# A nanobody against a Terriglobia PIN domain protein

An aspartate on one helix of the target, a PIN domain protein from Terriglobia, set a negative charge beside a patch of leucines and isoleucines. All the structures and outcomes here were model predictions, untested by experiment.

Target sequence: MVTYIDTNTVIFLHGGRLDRISTKAQGQIDTSDLAISPMVLLEIQMLYEKGKIKYDANRILSDLNQQIGLSVCQISMTSVVNSALAMSWTRDPGDRLITANAHANNESPLITSDRNIQDHYQNTIW

Starting nanobody sequence: EVQLVESGGGLVQAGGSLRLSCVASGIILSNKRLAWYRQPPGNERDWVATIGSSSTNYADSVKGRFTVSRDNAKNTLYLQMNSLEPEDTATYYCWDFFRQIWGQGTLVTVSS

Backbone model:
Amino acid sequence: MVTYIDTNTVIFLHGGRLDRISTKAQGQIDTSDLAISPMVLLEIQMLYEKGKIKYDANRILSDLNQQIGLSVCQISMTSVVNSALAMSWTRDPGDRLITANAHANNESPLITSDRNIQDHYQNTIW
Amino acid sequence: EVQLVESGGGLVQAGGSLRLSCVASGIILSNKRLAWYRQPPGNERDWVATIGSSSTNYADSVKGRFTVSRDNAKNTLYLQMNSLEPEDTATYYCWDFFRQIWGQGTLVTVSS
């Protein structure tokens, strides 16, 4: 079973900030294979460009691929966007595509602390 | 208390094989993610391989030669090392990312 994780969780994992990740989310991460939407990579890169984080997306992905086996989802953008078309509860393209990616993968679990996503995607874990 | 204990290291000639073990106590390893690292003499620890719930990942330098596996009944992680080269000489450690626990290490020496 593959569990998807959001941008903030990736950053916390890379930074060793397990204290910022709930006990329930830590349990799920510890026992499942992990993946991200490609949109998560883009969001990481933009945070790096704004000076909000120390490492760029390629470095963070490489480190976490080695340390915890993190992979990038390979399903088509068309499939993700088709799932996103009905998600009118958010106008944030990042949140929408990240949520739609998990949904398009057989409604896979998504680890997120974002309350708006939690309210609208039934298979969130936090 | 969680502990990881490695064993199976030793002296082997180039081209040879060894199997390392990492026995866990205080946790059940089933589905948990664990990694093998190695520290060559005088150098920093290098990543070797990671085993997750249903996936494995390897450093380029060991792909095709090393295989990580687990035996849930024995609560043990294995590293099968084939076609060993002198550059594989190192102390090998198992690592638990979430608990931040290293084992004591087991020394592998590959002679030319």

Numbering runs sequentially along each chain, without an antibody scheme. That aspartate was the target's Asp30, and a second, Asp33, lay on a nearby strand. The binder's CDR1 faced the first, CDR2 faced the second, and CDR3 covered the hydrophobic patch. Every replacement was made in the binder.

## Around the target's Asp30

The first round put valine in place of Arg33 in CDR1 and threonine in place of Phe98 in CDR3. Relative to the starting design, this made the predicted interaction far weaker, with no reliable pose. Arg33 had hydrogen-bonded to the target's backbone at Ile29, Ser32 and Ile68, while Phe98 had covered target residues including Leu13, Leu18 and Ile29. Either shortened side chain could have been responsible.

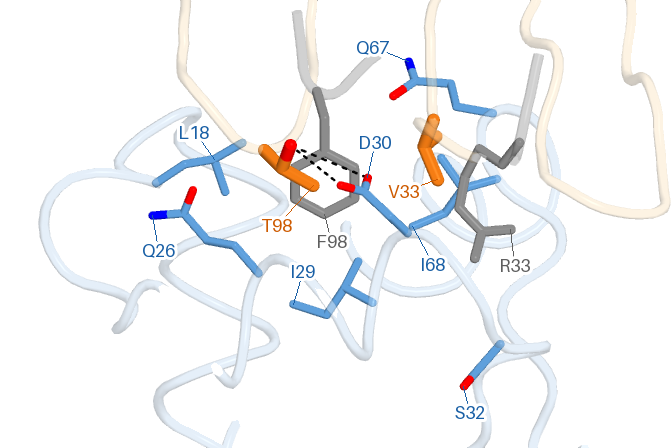
Valine for Arg33 and threonine for Phe98 near the target's Ile29, Asp30 and Ile68, with old side chains gray, new ones orange and target residues blue. Dashes in these pictures mark polar contacts in a single prediction; the description keeps to bonds found in a majority of the models.

Arginine in place of Lys32 in CDR1, with glutamine in place of Ser53 in CDR2, was predicted to bind better than the start. Arg32 added a salt bridge to the target's Asp30, the binder's Arg33 gained a backbone hydrogen bond there, and Gln53 kept the serine's contacts. The pair was carried forward, its individual contributions unresolved.

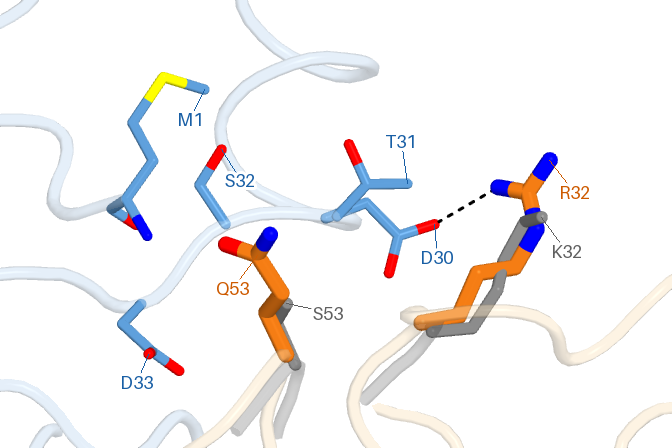
Arginine for Lys32 and glutamine for Ser53 beside the target's Asp30, Ser32 and Asp33.

Serine in place of Arg99 in CDR3 left the nanobody a much weaker binder in the model than the best design so far. The arginine's salt bridge to the target's Asp30 vanished, as did several CDR1 contacts. I inferred that this charge pair helped seat both loops.

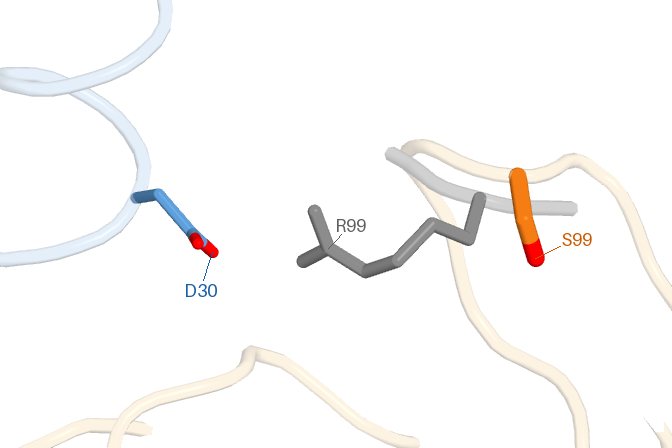
Serine for Arg99 opposite the target's Asp30.

## The strand and the hydrophobic patch

Carrying histidine in place of Ser54 in CDR2, the binder was essentially unchanged in predicted binding and was not kept. The side-chain hydrogen bond to the target's Asp33 went while the backbone one stayed, suggesting that the hydroxyl was dispensable.

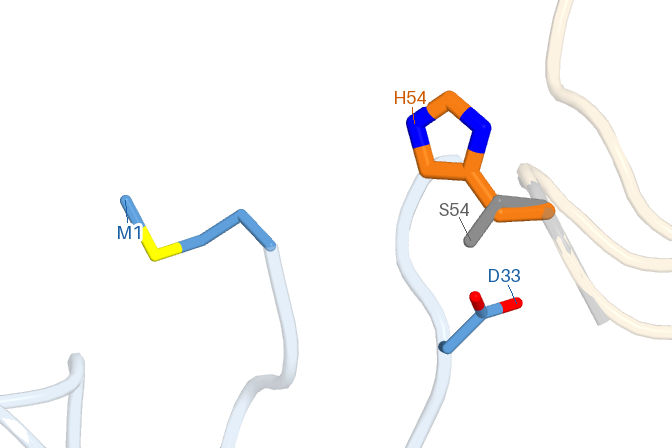
Histidine for Ser54 near the target's Met1 and Asp33.

Glutamate in place of Ser55 in CDR2, with tryptophan in place of Phe97 in CDR3, was, as I read the prediction, a loss for binding. The tryptophan kept the phenylalanine's contacts with the target's Leu13, Gln67 and Ile68. The glutamate gave up the serine's hydrogen bonds and only grazed the target's Asp33, so charge repulsion was a plausible cause.

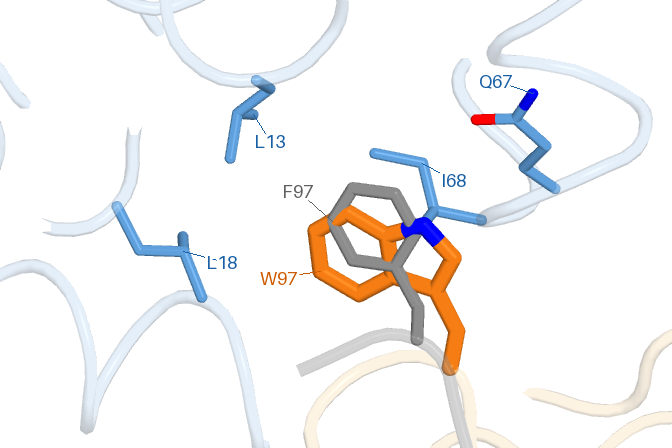
Tryptophan for Phe97 among the target's Leu13, Leu18, Gln67 and Ile68.

Relative to the best design so far, aspartate in place of Ser54 and tyrosine in place of Phe98 made the computed interaction far weaker. No pose could be trusted. An acid may have repelled the target's Asp33, or the tyrosine's hydroxyl may have fitted poorly in the hydrophobic patch.

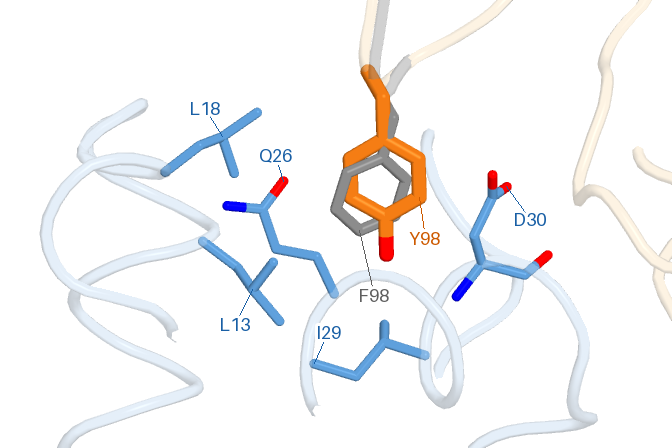
Tyrosine for Phe98, overlaid on the earlier pose, near the target's Leu18, Gln26 and Ile29.

Versus the same design, leucine in place of Arg33 with phenylalanine in place of Gly52 in CDR2 was predicted to bind far worse, without a dependable pose. Leucine could not supply the arginine's side-chain hydrogen bonds, and a bulky ring now stood where glycine had just brushed the target's Asp33.

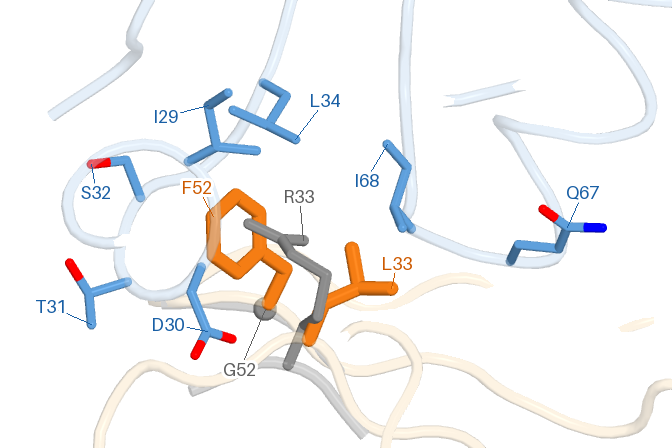
Leucine for Arg33 and phenylalanine for Gly52, overlaid on the earlier pose, near the target's Ile29, Ser32 and Leu34.

Phenylalanine in place of Gly52 alone left the nanobody a much weaker predicted binder, again with no settled pose. This replacement was therefore enough to explain the previous round. Glycine made little contact, so it probably provided clearance or a backbone shape that CDR2 needed.

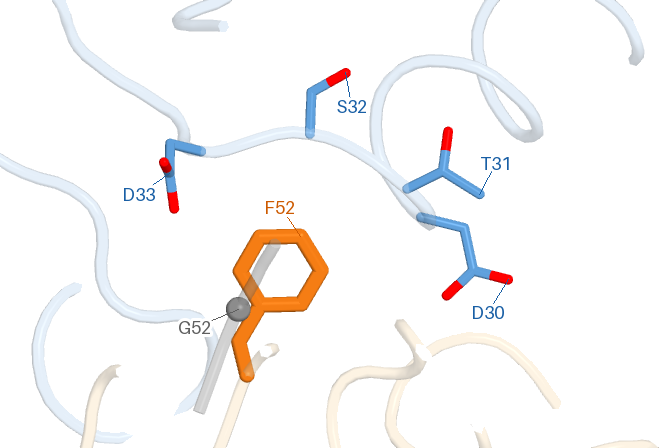
Phenylalanine for Gly52 beside the target's Thr31, Ser32 and Asp33.

Carrying histidine in place of Asn31 in CDR1, proline in place of Ser55, leucine in place of Phe97 and methionine in place of Phe98, the binder was severely impaired in predicted binding. No convincing complex emerged. Both rings had left the patch, and the contacts with the target's Thr31 and Asp33 were also at stake, so blame could not be assigned.

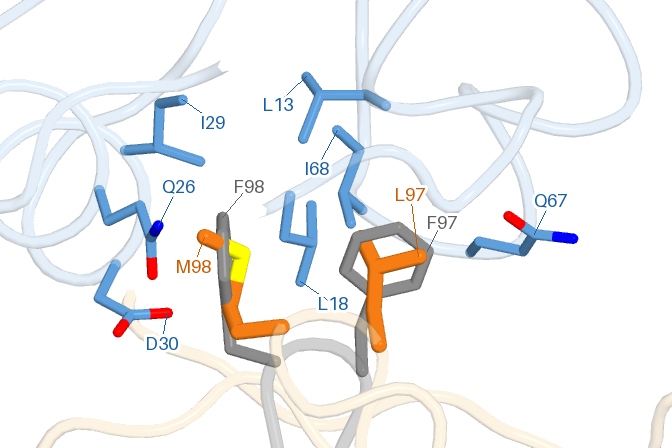
Leucine for Phe97 and methionine for Phe98 against the target's Leu13, Leu18 and Ile68.

Alanine in place of Phe97 was, to my eye, a large loss for predicted binding, and its pose was uncertain. A methyl group presumably could not fill the space the ring had occupied against the target's Leu13, Gln67 and Ile68.

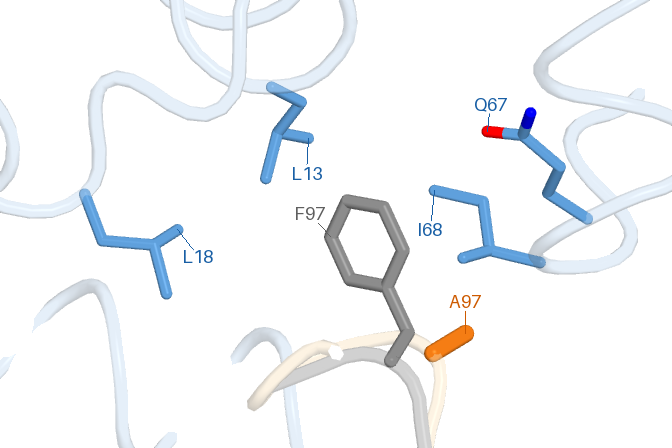
Alanine for Phe97 facing the target's Leu13, Gln67 and Ile68.

## The end of the helix and the adjoining loop

Relative to the best design so far, lysine in place of Arg33 made the predicted interaction far stronger, and it was carried forward. Lysine kept the hydrogen bonds to the target's backbone at Ile29 and Ser32, dropped the one at Ile68, and engaged Asp30 more closely. Its compact ammonium group may have fitted among the backbone carbonyls better than the broad guanidinium.

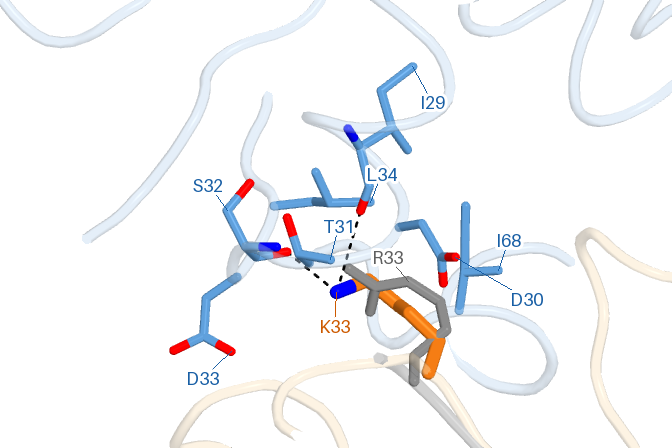
Lysine for Arg33 among the target's Ile29, Asp30, Ser32 and Ile68.

Versus this Lys33 design, aspartate in place of Gln53 was predicted to bind about equally well and was not adopted. It lost a hydrogen bond to the target's Met1 and brought a like charge near Asp33, yet kept the contact with Ser32 and the backbone bond to Asp33. Those retained contacts may have mattered more.

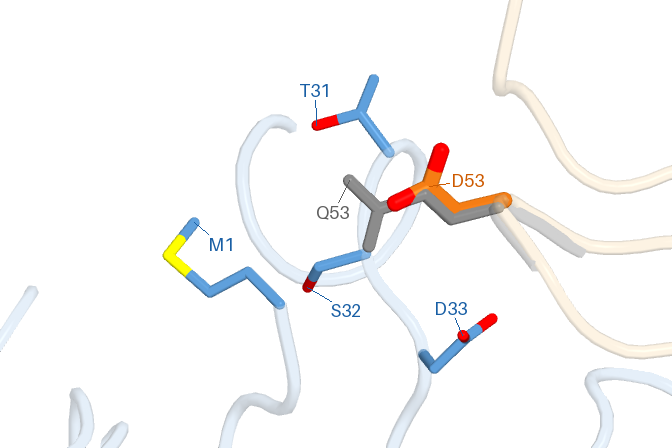
Aspartate for Gln53 near the target's Met1, Ser32 and Asp33.

Lysine in place of Arg32 left the nanobody about as good a binder in the model, so arginine stayed. The lysine still lay against the target's Asp30 without the salt bridge. That bridge appeared dispensable, unlike the one from the binder's Arg99.

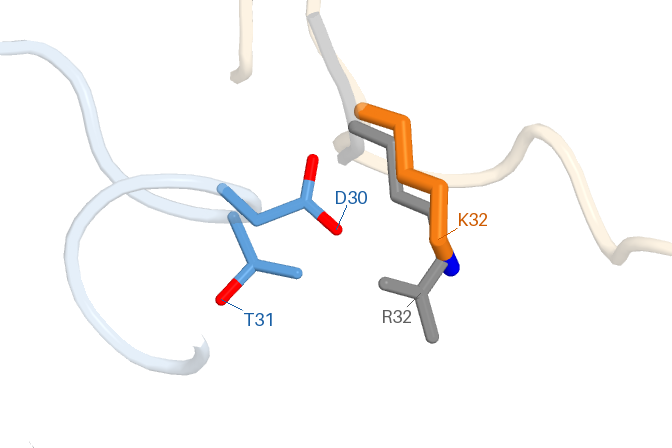
Lysine for Arg32 beside the target's Asp30 and Thr31.

## Across the CDR loops

Carrying lysine in place of Arg32, leucine in place of Gln53, arginine in place of Ser55 and tryptophan in place of Phe97, the binder was improved in predicted binding and became the best design so far. Lys32 again lacked the salt bridge, and Leu53 still rested on the target's Ser32. Arg55 traded the hydrogen bond to the target's Asp33 for one to Ser71. Trp97 now also reached the target's Leu18 and hydrogen-bonded to Gln67. Tryptophan had been part of a weaker design alongside Glu55, so I credited only the combination.

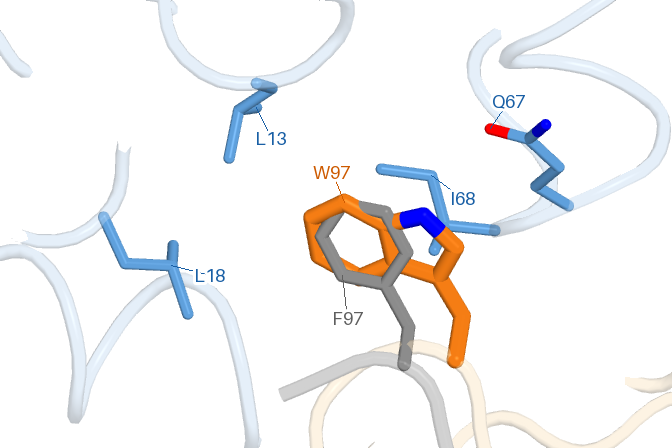
Tryptophan for Phe97 against the target's Leu13, Leu18, Gln67 and Ile68.

Arginine in place of Lys33, glutamate in place of Ser54, serine in place of Arg55 and leucine in place of Trp97 amounted, as I saw it, to a large predicted loss for binding. No credible pose remained. The set undid the favorable lysine, put an acid near the target's Asp33, and removed the side chains bonding to its Ser71 and Gln67. Any of these could have contributed.

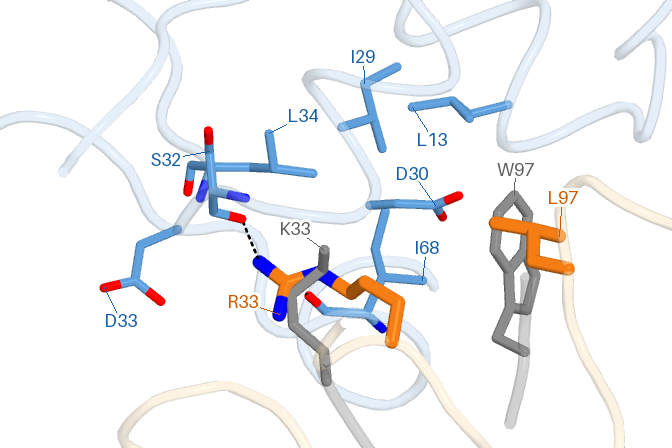
Arginine for Lys33 and leucine for Trp97 near the target's Leu13, Ile29, Asp30 and Ile68.

Relative to the best design so far, arginine in place of Lys32 and threonine in place of Leu53 made the computed interaction far weaker. Yet the salt bridge to the target's Asp30 returned and Thr53 added a hydrogen bond to its Asp33. Only the contact between the binder's Asn31 and the target's Thr31 was lost, so the contacts did not explain the drop.

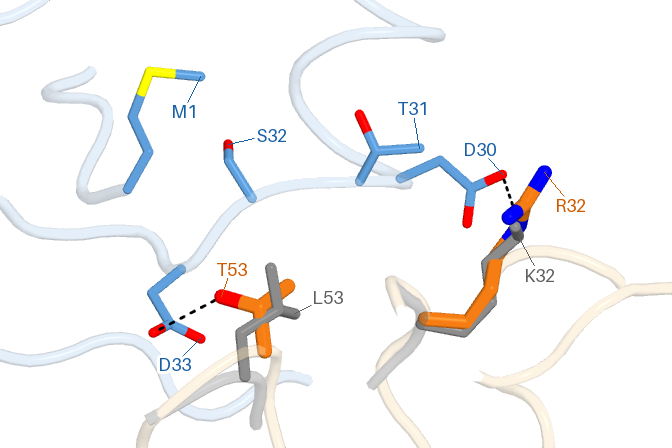
Arginine for Lys32 and threonine for Leu53 near the target's Asp30, Ser32 and Asp33.

Versus the best design so far, proline in place of Ser54 with methionine in place of Phe98 was predicted to bind far worse and found no reliable pose. Proline lacks the amide hydrogen that probably bonded to the target's Asp33, and methionine replaced a flat ring against its Leu18, Gln26 and Asp30. The two effects could not be separated.

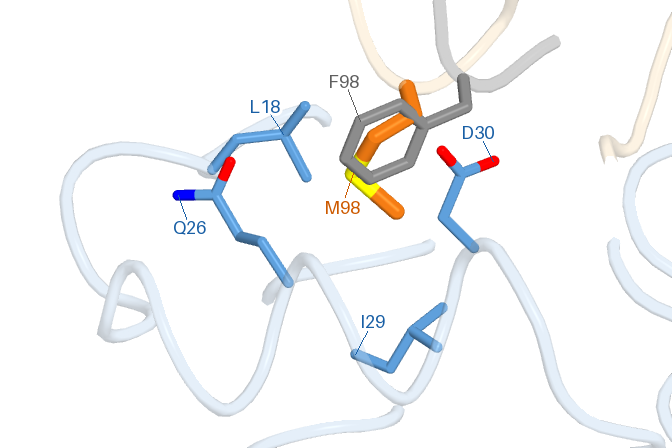
Methionine for Phe98 near the target's Leu18, Gln26 and Asp30.

## The whole interface

The best design overall carried Lys33, Leu53, Arg55 and Trp97, with the original Lys32 restored. It was predicted to bind far better than the start, with a confidently modelled interface.

Final nanobody sequence: EVQLVESGGGLVQAGGSLRLSCVASGIILSNKKLAWYRQPPGNERDWVATIGLSRTNYADSVKGRFTVSRDNAKNTLYLQMNSLEPEDTATYYCWDWFRQIWGQGTLVTVSS

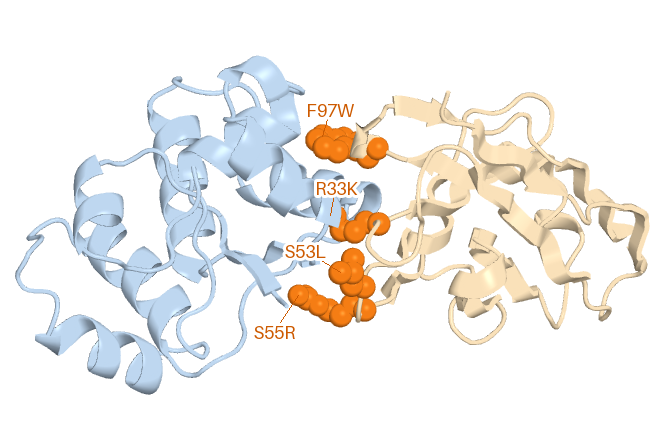
The final complex, with the target pale blue, the binder pale orange and side chains that differ from the start as orange spheres.

For this target, the predictions favored lysine at binder position 33, bonding to the target's backbone at Ile29, Asp30 and Ser32, and arginine at 99, paired with its Asp30. They favored aromatic rings at 97 and 98 over the hydrophobic patch, although Phe98 was never replaced alone. In CDR2 they favored glycine at 52 and backbone hydrogen bonds from 53 and 54 to the target's Asp33, with Leu53 and Arg55 supported only in combination. The binder's Trp47 and Thr50 held the target's Gln66 but were never varied.

The clearest things to avoid were bulk at binder position 52, a tiny side chain at 97 and loss of the charge at 99. Acids or proline at 54 and 55 were also suspect, though they were only tried alongside other replacements.